Interviewer: The target is a pyridoxamine 5'-phosphate oxidase-like FMN-binding protein from Planctomycetota, with this sequence: MGILMTDTGLAKSIVRAARSASLGTIEPDGGPFVSLVTVAATSGSDPESVPTVLMLLSGLARHTKNLNANASASLLLAEAPSGTSGEPLAAARVTLVGTVKKLESGSDAEARAVFLDAHPSAELYAGFGDFAIYEFSITTAHLVAGFGRIETVSADQL

The starting binder is a nanobody: QLQLVETGGGLVKPGGSLRLSCVVSGFDVSAALMAWVRQAPGKELEWVSSIVAIEEVTYYEDSVKGRFTISTDNAKNTLYLQMSSLKPEDTAVYYCARSSYRGGRTIFLHWGQGTQVTVSS

Computed backbone of the complex, before any changes:
């Protein structure tokens, strides 16, 4: 119970604490594209619910055009480095595989509030008509907790 | 503690180029809605261009599209306006601003002292 639940707990902690991520999207020619985005995980009031990952994206941005053409995506999230090692790959990290959908502006108020709570400065531009909340739904999470420790979990274990 | 300091203005002939710089302290340009605005003599403030650097998106007033380029250097916390193909009607004091977009308009929250651009034969 302890070690396996600790790995799931670590992956969940990384997802819930993340404020930025590397977003993988698919280009029109099928090739990969990676960009930095700001993120906020949904948690709701139910601690057993599977989180989703919210992004506030402009429809004019390259990654957003990619997502609107192909919803398949990935997010790389990293734990903040500990101050003791300095080793670049020592920090735990999670790759999320899943899909992204655009939330409709008439029904996104709760998601928008969650995102703006995590990123208050985004209030300055969130009102542009080309910005919308995009929700990443997790299919699998691939945890790497330092060297030699690797685990893939399904979204419902988060 | 917020400061925005514009530099790079000057006198230039029609068709010439200038690059304006705005060094910012007190907040991160990368996380803000940044804008250039200008005021010609006897006229109201006119929005010129905006950038949301985290999303790599830029916006331009129609009369400057294709001639002006807004950008940031996030490591230096600096906003730029590269101006080319300058025209006499571009003559104005140019201000760097931290702004907000609400109700279909840009609201300017903080701005600097401005830098004069004069385009004249």
């Amino acid at each position: 119970m302890g070690i396996l639940m600790t790995d799931t707990g670590l992956a969940k902690s990384i997802v819930r604490a993340a404020r930025s991520a590397s977003l993988g999207t698919i280009e029109p020619d099928g090739g990969p594209f990676v960009s930095l985005v700001t993120v906020a995980a949904t948690s709701g009031s139910d601690p057993e619910s599977v989180p989703t990952v919210l992004m506030l994206l402009s429809g004019l941005a390259r990654h957003t055009k990619n997502l609107n053409a192909n919803a398949s995506a990935s997010l790389l999230l990293a734990e903040a480095p500990s101050g003791t090692s300095g080793e670049p790959l020592a920090a735990a990290r999670v790759t999320l595989v899943g899909t992204v959908k655009k939330l409709e502006s008439g029904s996104d108020a709760e998601a928008r509030a969650v995102f703006l709570d995590a990123h208050p400065s985004a209030e300055l531009y969130a009102g542009f008509g080309d910005f919308a909340i995009y929700e990443f739904s997790i299919t699998t999470a691939h945890l790497v907790a330092g060297f030699g420790r690797i685990e893939t979990v399904s979204a419902d274990q988060l | 503690q917020l400061q925005l300091v514009e530099t790079g203005g000057g006198l230039v002939k029609p068709g010439g180029s200038l690059r304006l710089s705005c060094v910012v302290s007190g907040f991160d340009v990368s996380a803000a809605l940044m804008a250039w605005v200008r005021q010609a003599p006897g006229k109201e403030l006119e929005w010129v261009s905006s950038i949301v650097a985290i999303e790599e998106v830029t916006y331009y007033e129609d009369s400057v599209k294709g001639r002006f380029t807004i950008s940031t250097d996030n490591a230096k916390n600096t906003l730029y306006l590269q101006m080319s193909s300058l025209k006499p009607e571009d003559t104005a004091v140019y201000y760097c601003a931290r702004s907000s977009y609400r109700g279909g308009r840009t609201i300017f929250l903080h701005w600097g002292q401005g830098t004069q651009v004069t385009v004249s034969s």

Where do they meet?

Designer: The target offers a hydrophobic patch made of helix residues L124 and Y125, loop residue F128 and strand residue F131. Beside it lie its D130 and a stretch from L57 to H63. All three of the nanobody's binding loops, CDR1, CDR2 and CDR3, reach this site. Numbering runs sequentially along each chain, with no antibody scheme. Every structure and binding effect here is computed, and none is measured.

Interviewer: How does the mutant V52L/V57Q, in CDR2, compare with the start?

Designer: It is expected to hurt badly. In the start, binder V52 rests against target Y125 and F131, while binder V57 fits against target S58, L60, A61 and F131. The mutant has no reliably predicted binding arrangement. Both side chains grow and one turns polar, which may spoil a close fit, but their effects can't be separated here. The start remains the current lead.

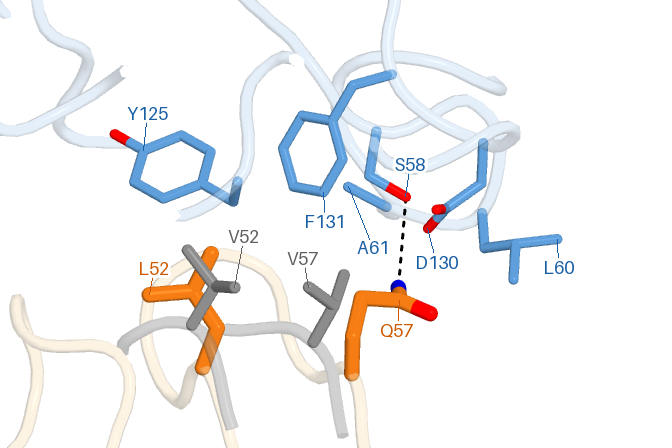
V52L/V57Q near target S58, L60, A61, Y125 and F131, with old side chains in gray, new ones in orange and target residues in blue. Only one of the repeated predictions is pictured each time, with dashes for its possible hydrogen bonds; the text counts only contacts that most of the models share.

Interviewer: What about Y59F, in the same loop?

Designer: That is expected to hurt a great deal. Binder Y59 lies against target F128 and D130 and hydrogen-bonds to D130. Phenylalanine keeps the ring but lacks the hydroxyl, and the nanobody can no longer be placed with confidence. This suggests that the bond to the aspartate matters.

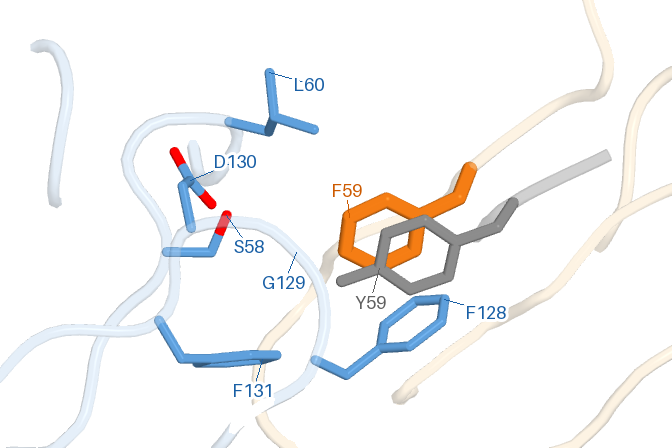
Y59F beside target F128, D130 and F131.

Interviewer: And Y101I, in CDR3?

Designer: It is expected to hurt. Binder Y101 makes a backbone-to-backbone hydrogen bond with target L124 and leans on target G127 and F128. With isoleucine, the predicted complex is uncertain. A branched side chain could in principle keep the backbone bond, but it probably covers that target loop less well than a flat ring.

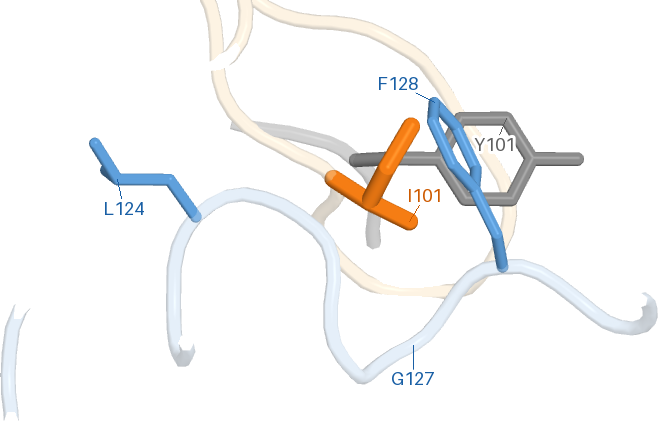
Y101I with target L124, G127 and F128.

Interviewer: What happens with A31L/S100L, spanning CDR1 and CDR3?

Designer: The pair is expected to help, and it becomes the current lead. Binder A31 has a backbone hydrogen bond to target S121, whereas L31 in this mutant only grazes target S121 and Y125. Binder S100 hardly reaches target L124, but L100 settles against it. Burying leucine against leucine is a plausible source of the gain, though neither replacement appears alone, so the credit stays with the pair.

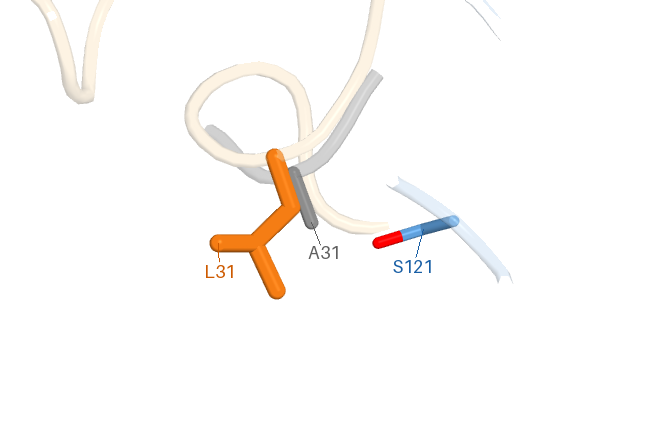
The A31L replacement next to target S121.

Interviewer: What does S30L, in CDR1, do on top of that?

Designer: It is expected to help, so it is carried forward. Neither serine nor leucine at this position keeps a steady contact with the target. Elsewhere, binder I54 now meets target Y125, and binder E55 meets target A61. The effect may be indirect, through a shift in how the loops sit, since no contact at position 30 explains it.

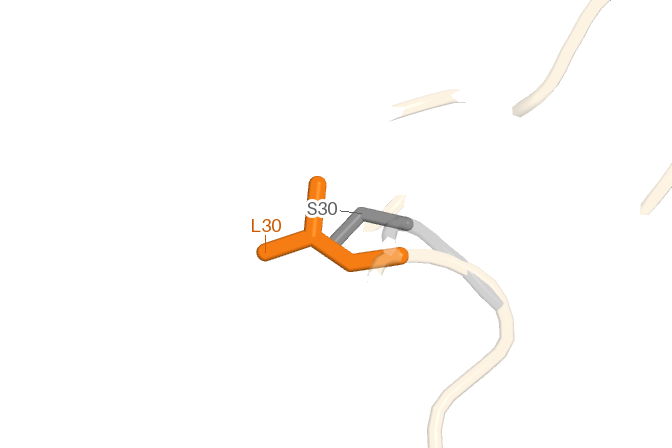
S30L, with no target residue close enough to be drawn.

Interviewer: How does V57M fare in CDR2?

Designer: It is expected to hurt severely. The compact valine nestles against target S58, L60, A61 and F131, and methionine leaves no dependable model of the complex. Methionine is still hydrophobic, so length or shape is the likelier problem. That would also fit the earlier mutant carrying glutamine here.

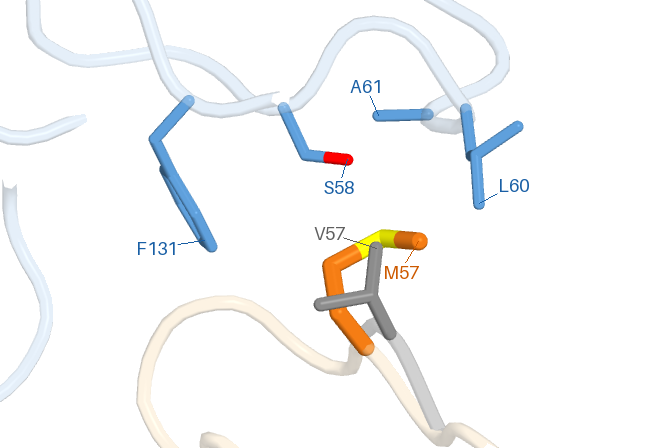
V57M among target S58, L60, A61 and F131.

Interviewer: And V52A/S99V, in CDR2 and CDR3?

Designer: Together they are expected to hurt greatly. In the current lead, binder V52 contacts target Y125 and F131, and binder S99 just brushes target L124. The mutant's position on the target is unresolved. Alanine may leave a gap beside the aromatic rings, valine may disturb CDR3, or both may contribute.

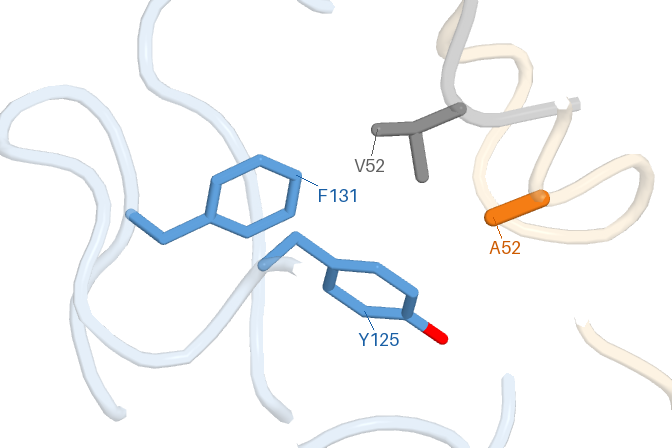
The V52A replacement facing target Y125 and F131.

Interviewer: What is the prediction for Y59H?

Designer: Histidine is expected to hurt sharply. The binder's tyrosine touches target D130 and hydrogen-bonds to it, while the mutant yields no trustworthy arrangement. Histidine can donate a hydrogen bond too, but it is shorter and probably can't put its donor where the tyrosine hydroxyl sits.

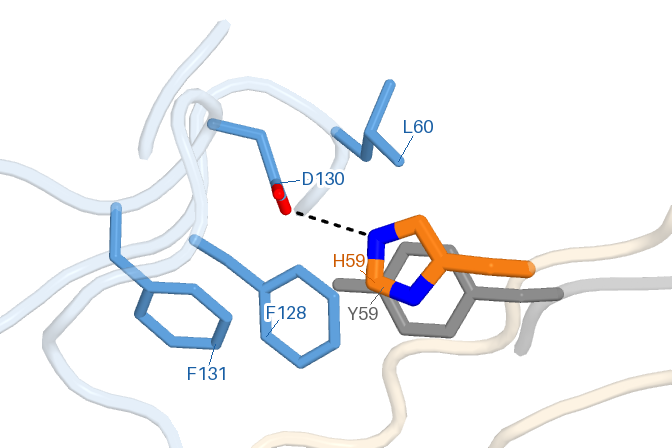
Y59H near target L60, F128, D130 and F131.

Interviewer: What about V52Y on its own?

Designer: It is expected to hurt by a wide margin. Valine tucks against target Y125 and F131, and with tyrosine no clear binding mode emerges. An aromatic neighborhood doesn't necessarily have room for another ring. The leucine and alanine mutants also fit a preference for valine's size, although each carries a second replacement.

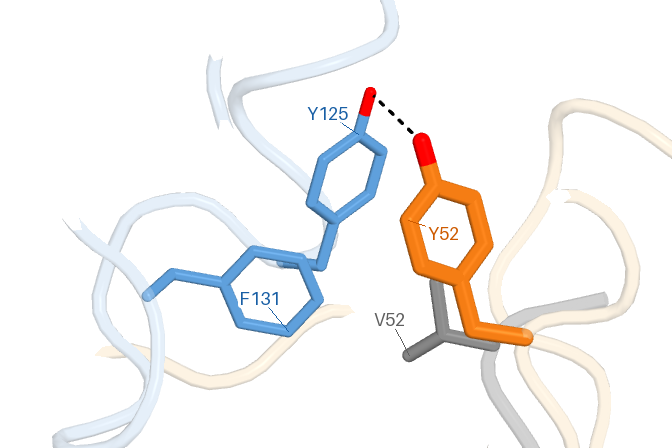
V52Y beside target Y125 and F131.

Interviewer: Over in CDR3, what does R102H do?

Designer: It is expected to make little difference, and the current lead keeps arginine. Binder R102 forms a salt bridge with target E123, while histidine has no lasting contact. The contacts of binder I54 with target Y125 and binder E55 with target A61 also disappear. Those losses seem to cost little, perhaps in the salt bridge's case because water competes well for charged groups.

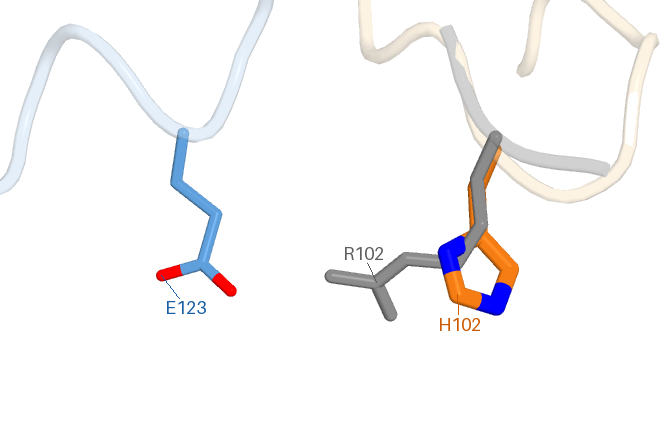
R102H with target E123.

Interviewer: How about L33T, in CDR1?

Designer: That replacement is expected to hurt heavily. Binder L33 sits against target L124 and F128, and with threonine the prediction doesn't settle on a complex. Threonine is shorter and partly polar, so it probably covers these hydrophobic side chains poorly.

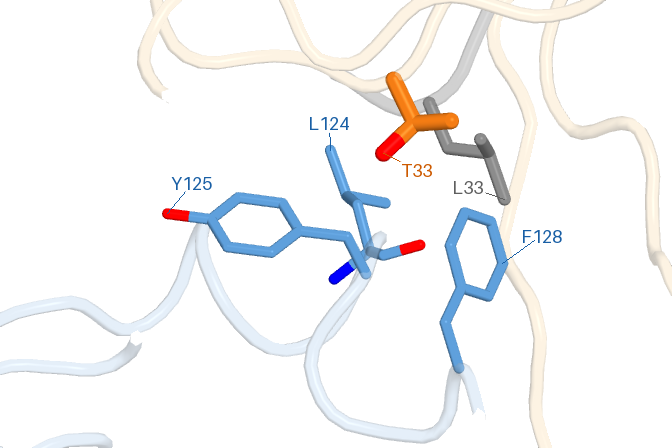
L33T near target L124, Y125 and F128.

Interviewer: What comes of E55K, in CDR2?

Designer: It is expected to hurt badly. Binder E55 hydrogen-bonds to target H63 and to the backbone of target S58, while lying against target L57, S58, A61 and F131. The lysine mutant can't be positioned reliably. Glutamate accepts hydrogen bonds, whereas lysine donates them and reverses the charge, so it is probably mismatched with those partners.

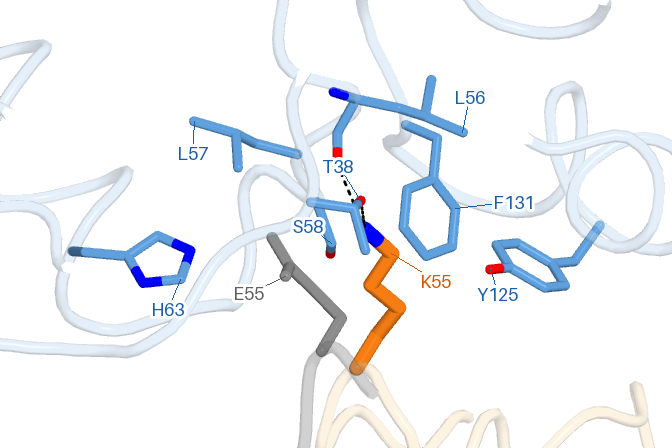
E55K among target L57, S58, H63 and F131.

Interviewer: And A32F, in CDR1?

Designer: Phenylalanine is expected to hurt. The binder's alanine only skims target L124, while the ring presses against target S121 and L124, and binder L31 gains a backbone hydrogen bond to target S121. However, binder I54 loses target Y125 and binder E55 loses target A61. Those same losses cost little with R102H, so the contacts don't fully explain the result. The bulk may strain the loop or shift the nanobody.

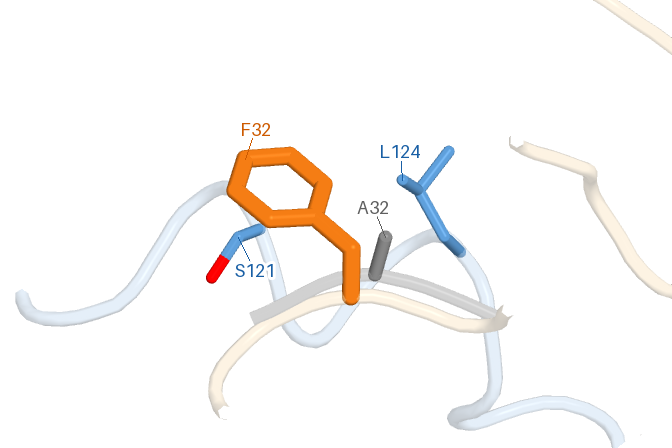
A32F beside target S121 and L124.

Interviewer: What does E55T give?

Designer: It is expected to hurt a great deal. Glutamate's bonds to target H63 and the S58 backbone give way to an uncertain complex. Threonine is polar and uncharged, so lysine's positive charge is unlikely to be the whole story at this position. Both mutants suggest a need for glutamate's carboxylate, held at that distance from the backbone.

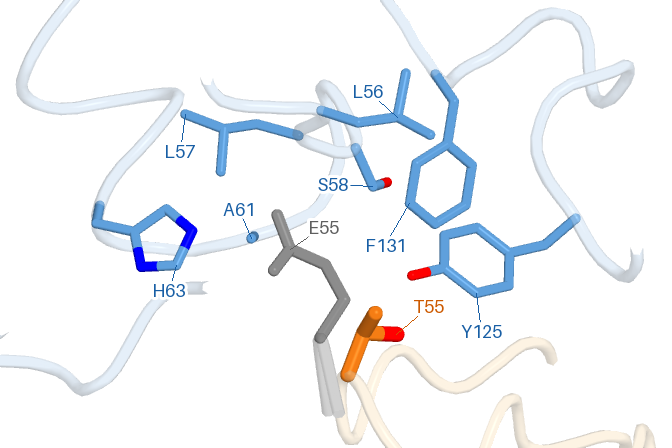
E55T near target L57, S58, A61, H63 and F131.

Interviewer: How does L100P, in CDR3, compare?

Designer: Proline here is expected to hurt severely. Binder L100 rests on target L124, and the mutant has no convincing placement. Proline shortens the hydrophobic reach and restricts the backbone right beside binder Y101, whose own backbone bonds to target L124. Either effect could be responsible.

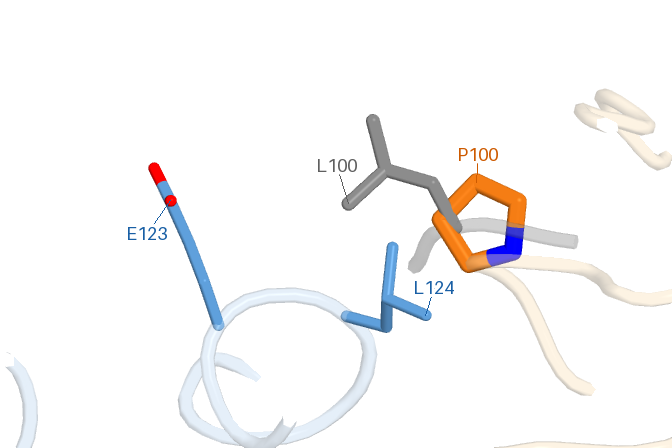
L100P with target E123 and L124.

Interviewer: And F108P, further along CDR3?

Designer: This one is expected to help, and it joins the current lead. Neither phenylalanine nor proline holds a contact with the target here, and elsewhere binder I54 loses its contact with target Y125. The contacts don't explain the gain. Proline might favor a loop shape that suits binding, but that is conjecture.

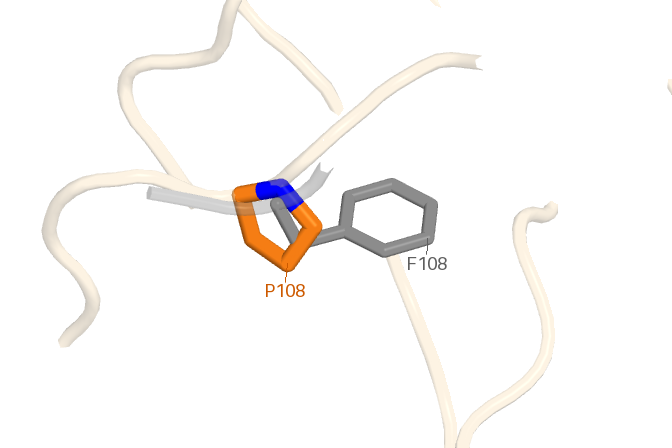
F108P, with no target residue near enough to show.

Interviewer: What about A32S, in CDR1?

Designer: It is expected to be roughly neutral, so alanine stays. Both side chains make only glancing contact with target L124 and Y125. Set beside the phenylalanine mutant, this suggests that small size matters more here than polarity.

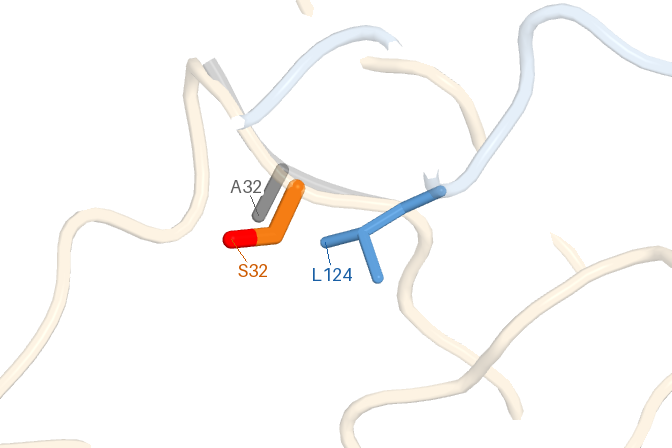
A32S next to target L124.

Interviewer: How does Y59M fare?

Designer: It is expected to hurt greatly. The binder's tyrosine lies along target F128 and D130 and hydrogen-bonds to D130, while methionine leaves the binding arrangement in doubt. It offers neither ring nor hydroxyl. Along with phenylalanine and histidine, it points to a need for a hydrogen-bond donor held at tyrosine's reach.

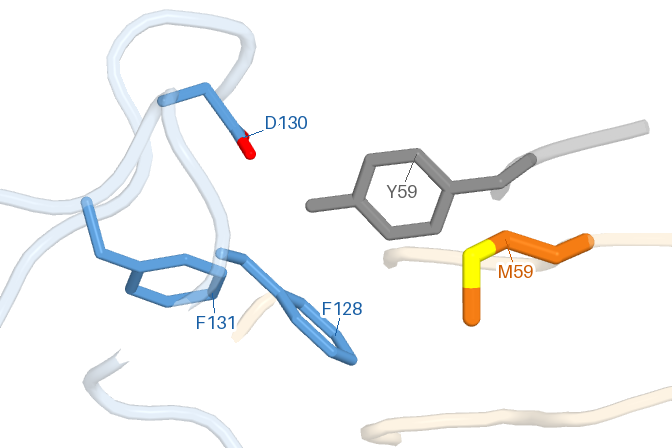
Y59M beside target F128, D130 and F131.

Interviewer: Which design comes out best overall?

Designer: The one carrying S30L/A31L/S100L/F108P, which is predicted to bind far better than the start. Its interface is modelled with confidence, and it includes a backbone hydrogen bond from binder L31 to target S121 and a contact between binder R98 and target L124.

Its sequence is: QLQLVETGGGLVKPGGSLRLSCVVSGFDVLLALMAWVRQAPGKELEWVSSIVAIEEVTYYEDSVKGRFTISTDNAKNTLYLQMSSLKPEDTAVYYCARSLYRGGRTIPLHWGQGTQVTVSS

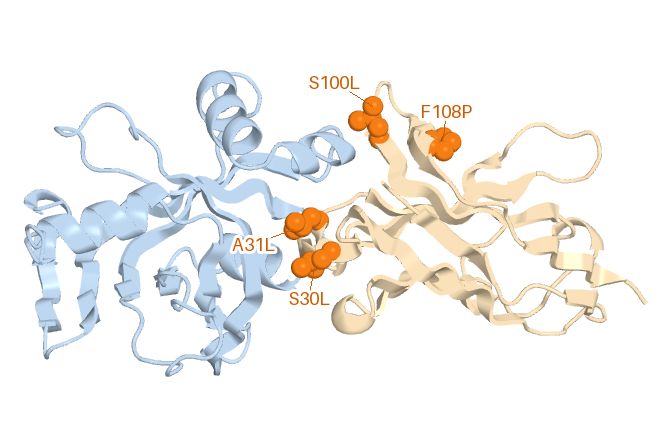
The whole final complex, with the target in pale blue, the binder in pale orange and the side chains that differ from the start as orange spheres.

Interviewer: So what does this target want from a binder?

Designer: The predictions favor a closely fitted CDR2. That means compact valines at binder positions 52 and 57, around target F131. It also means glutamate at binder position 55 for target H63 and the S58 backbone, and tyrosine at binder position 59 for target D130.

Around target L124 and F128, they favor hydrophobic cover from binder L33 and Y101, with Y101 also supplying a backbone hydrogen bond. Binder L31 and L100 are favored as a pair, while L30 and P108 appear to help without steady contact. The salt bridge from binder R102 looks dispensable.

On the binder, the predictions argue against longer side chains at 52 or 57, a short polar one at 33, a bulky ring at 32, isoleucine at 101 and proline at 100. They also weigh heavily against giving up the carboxylate at 55 or the hydroxyl at 59.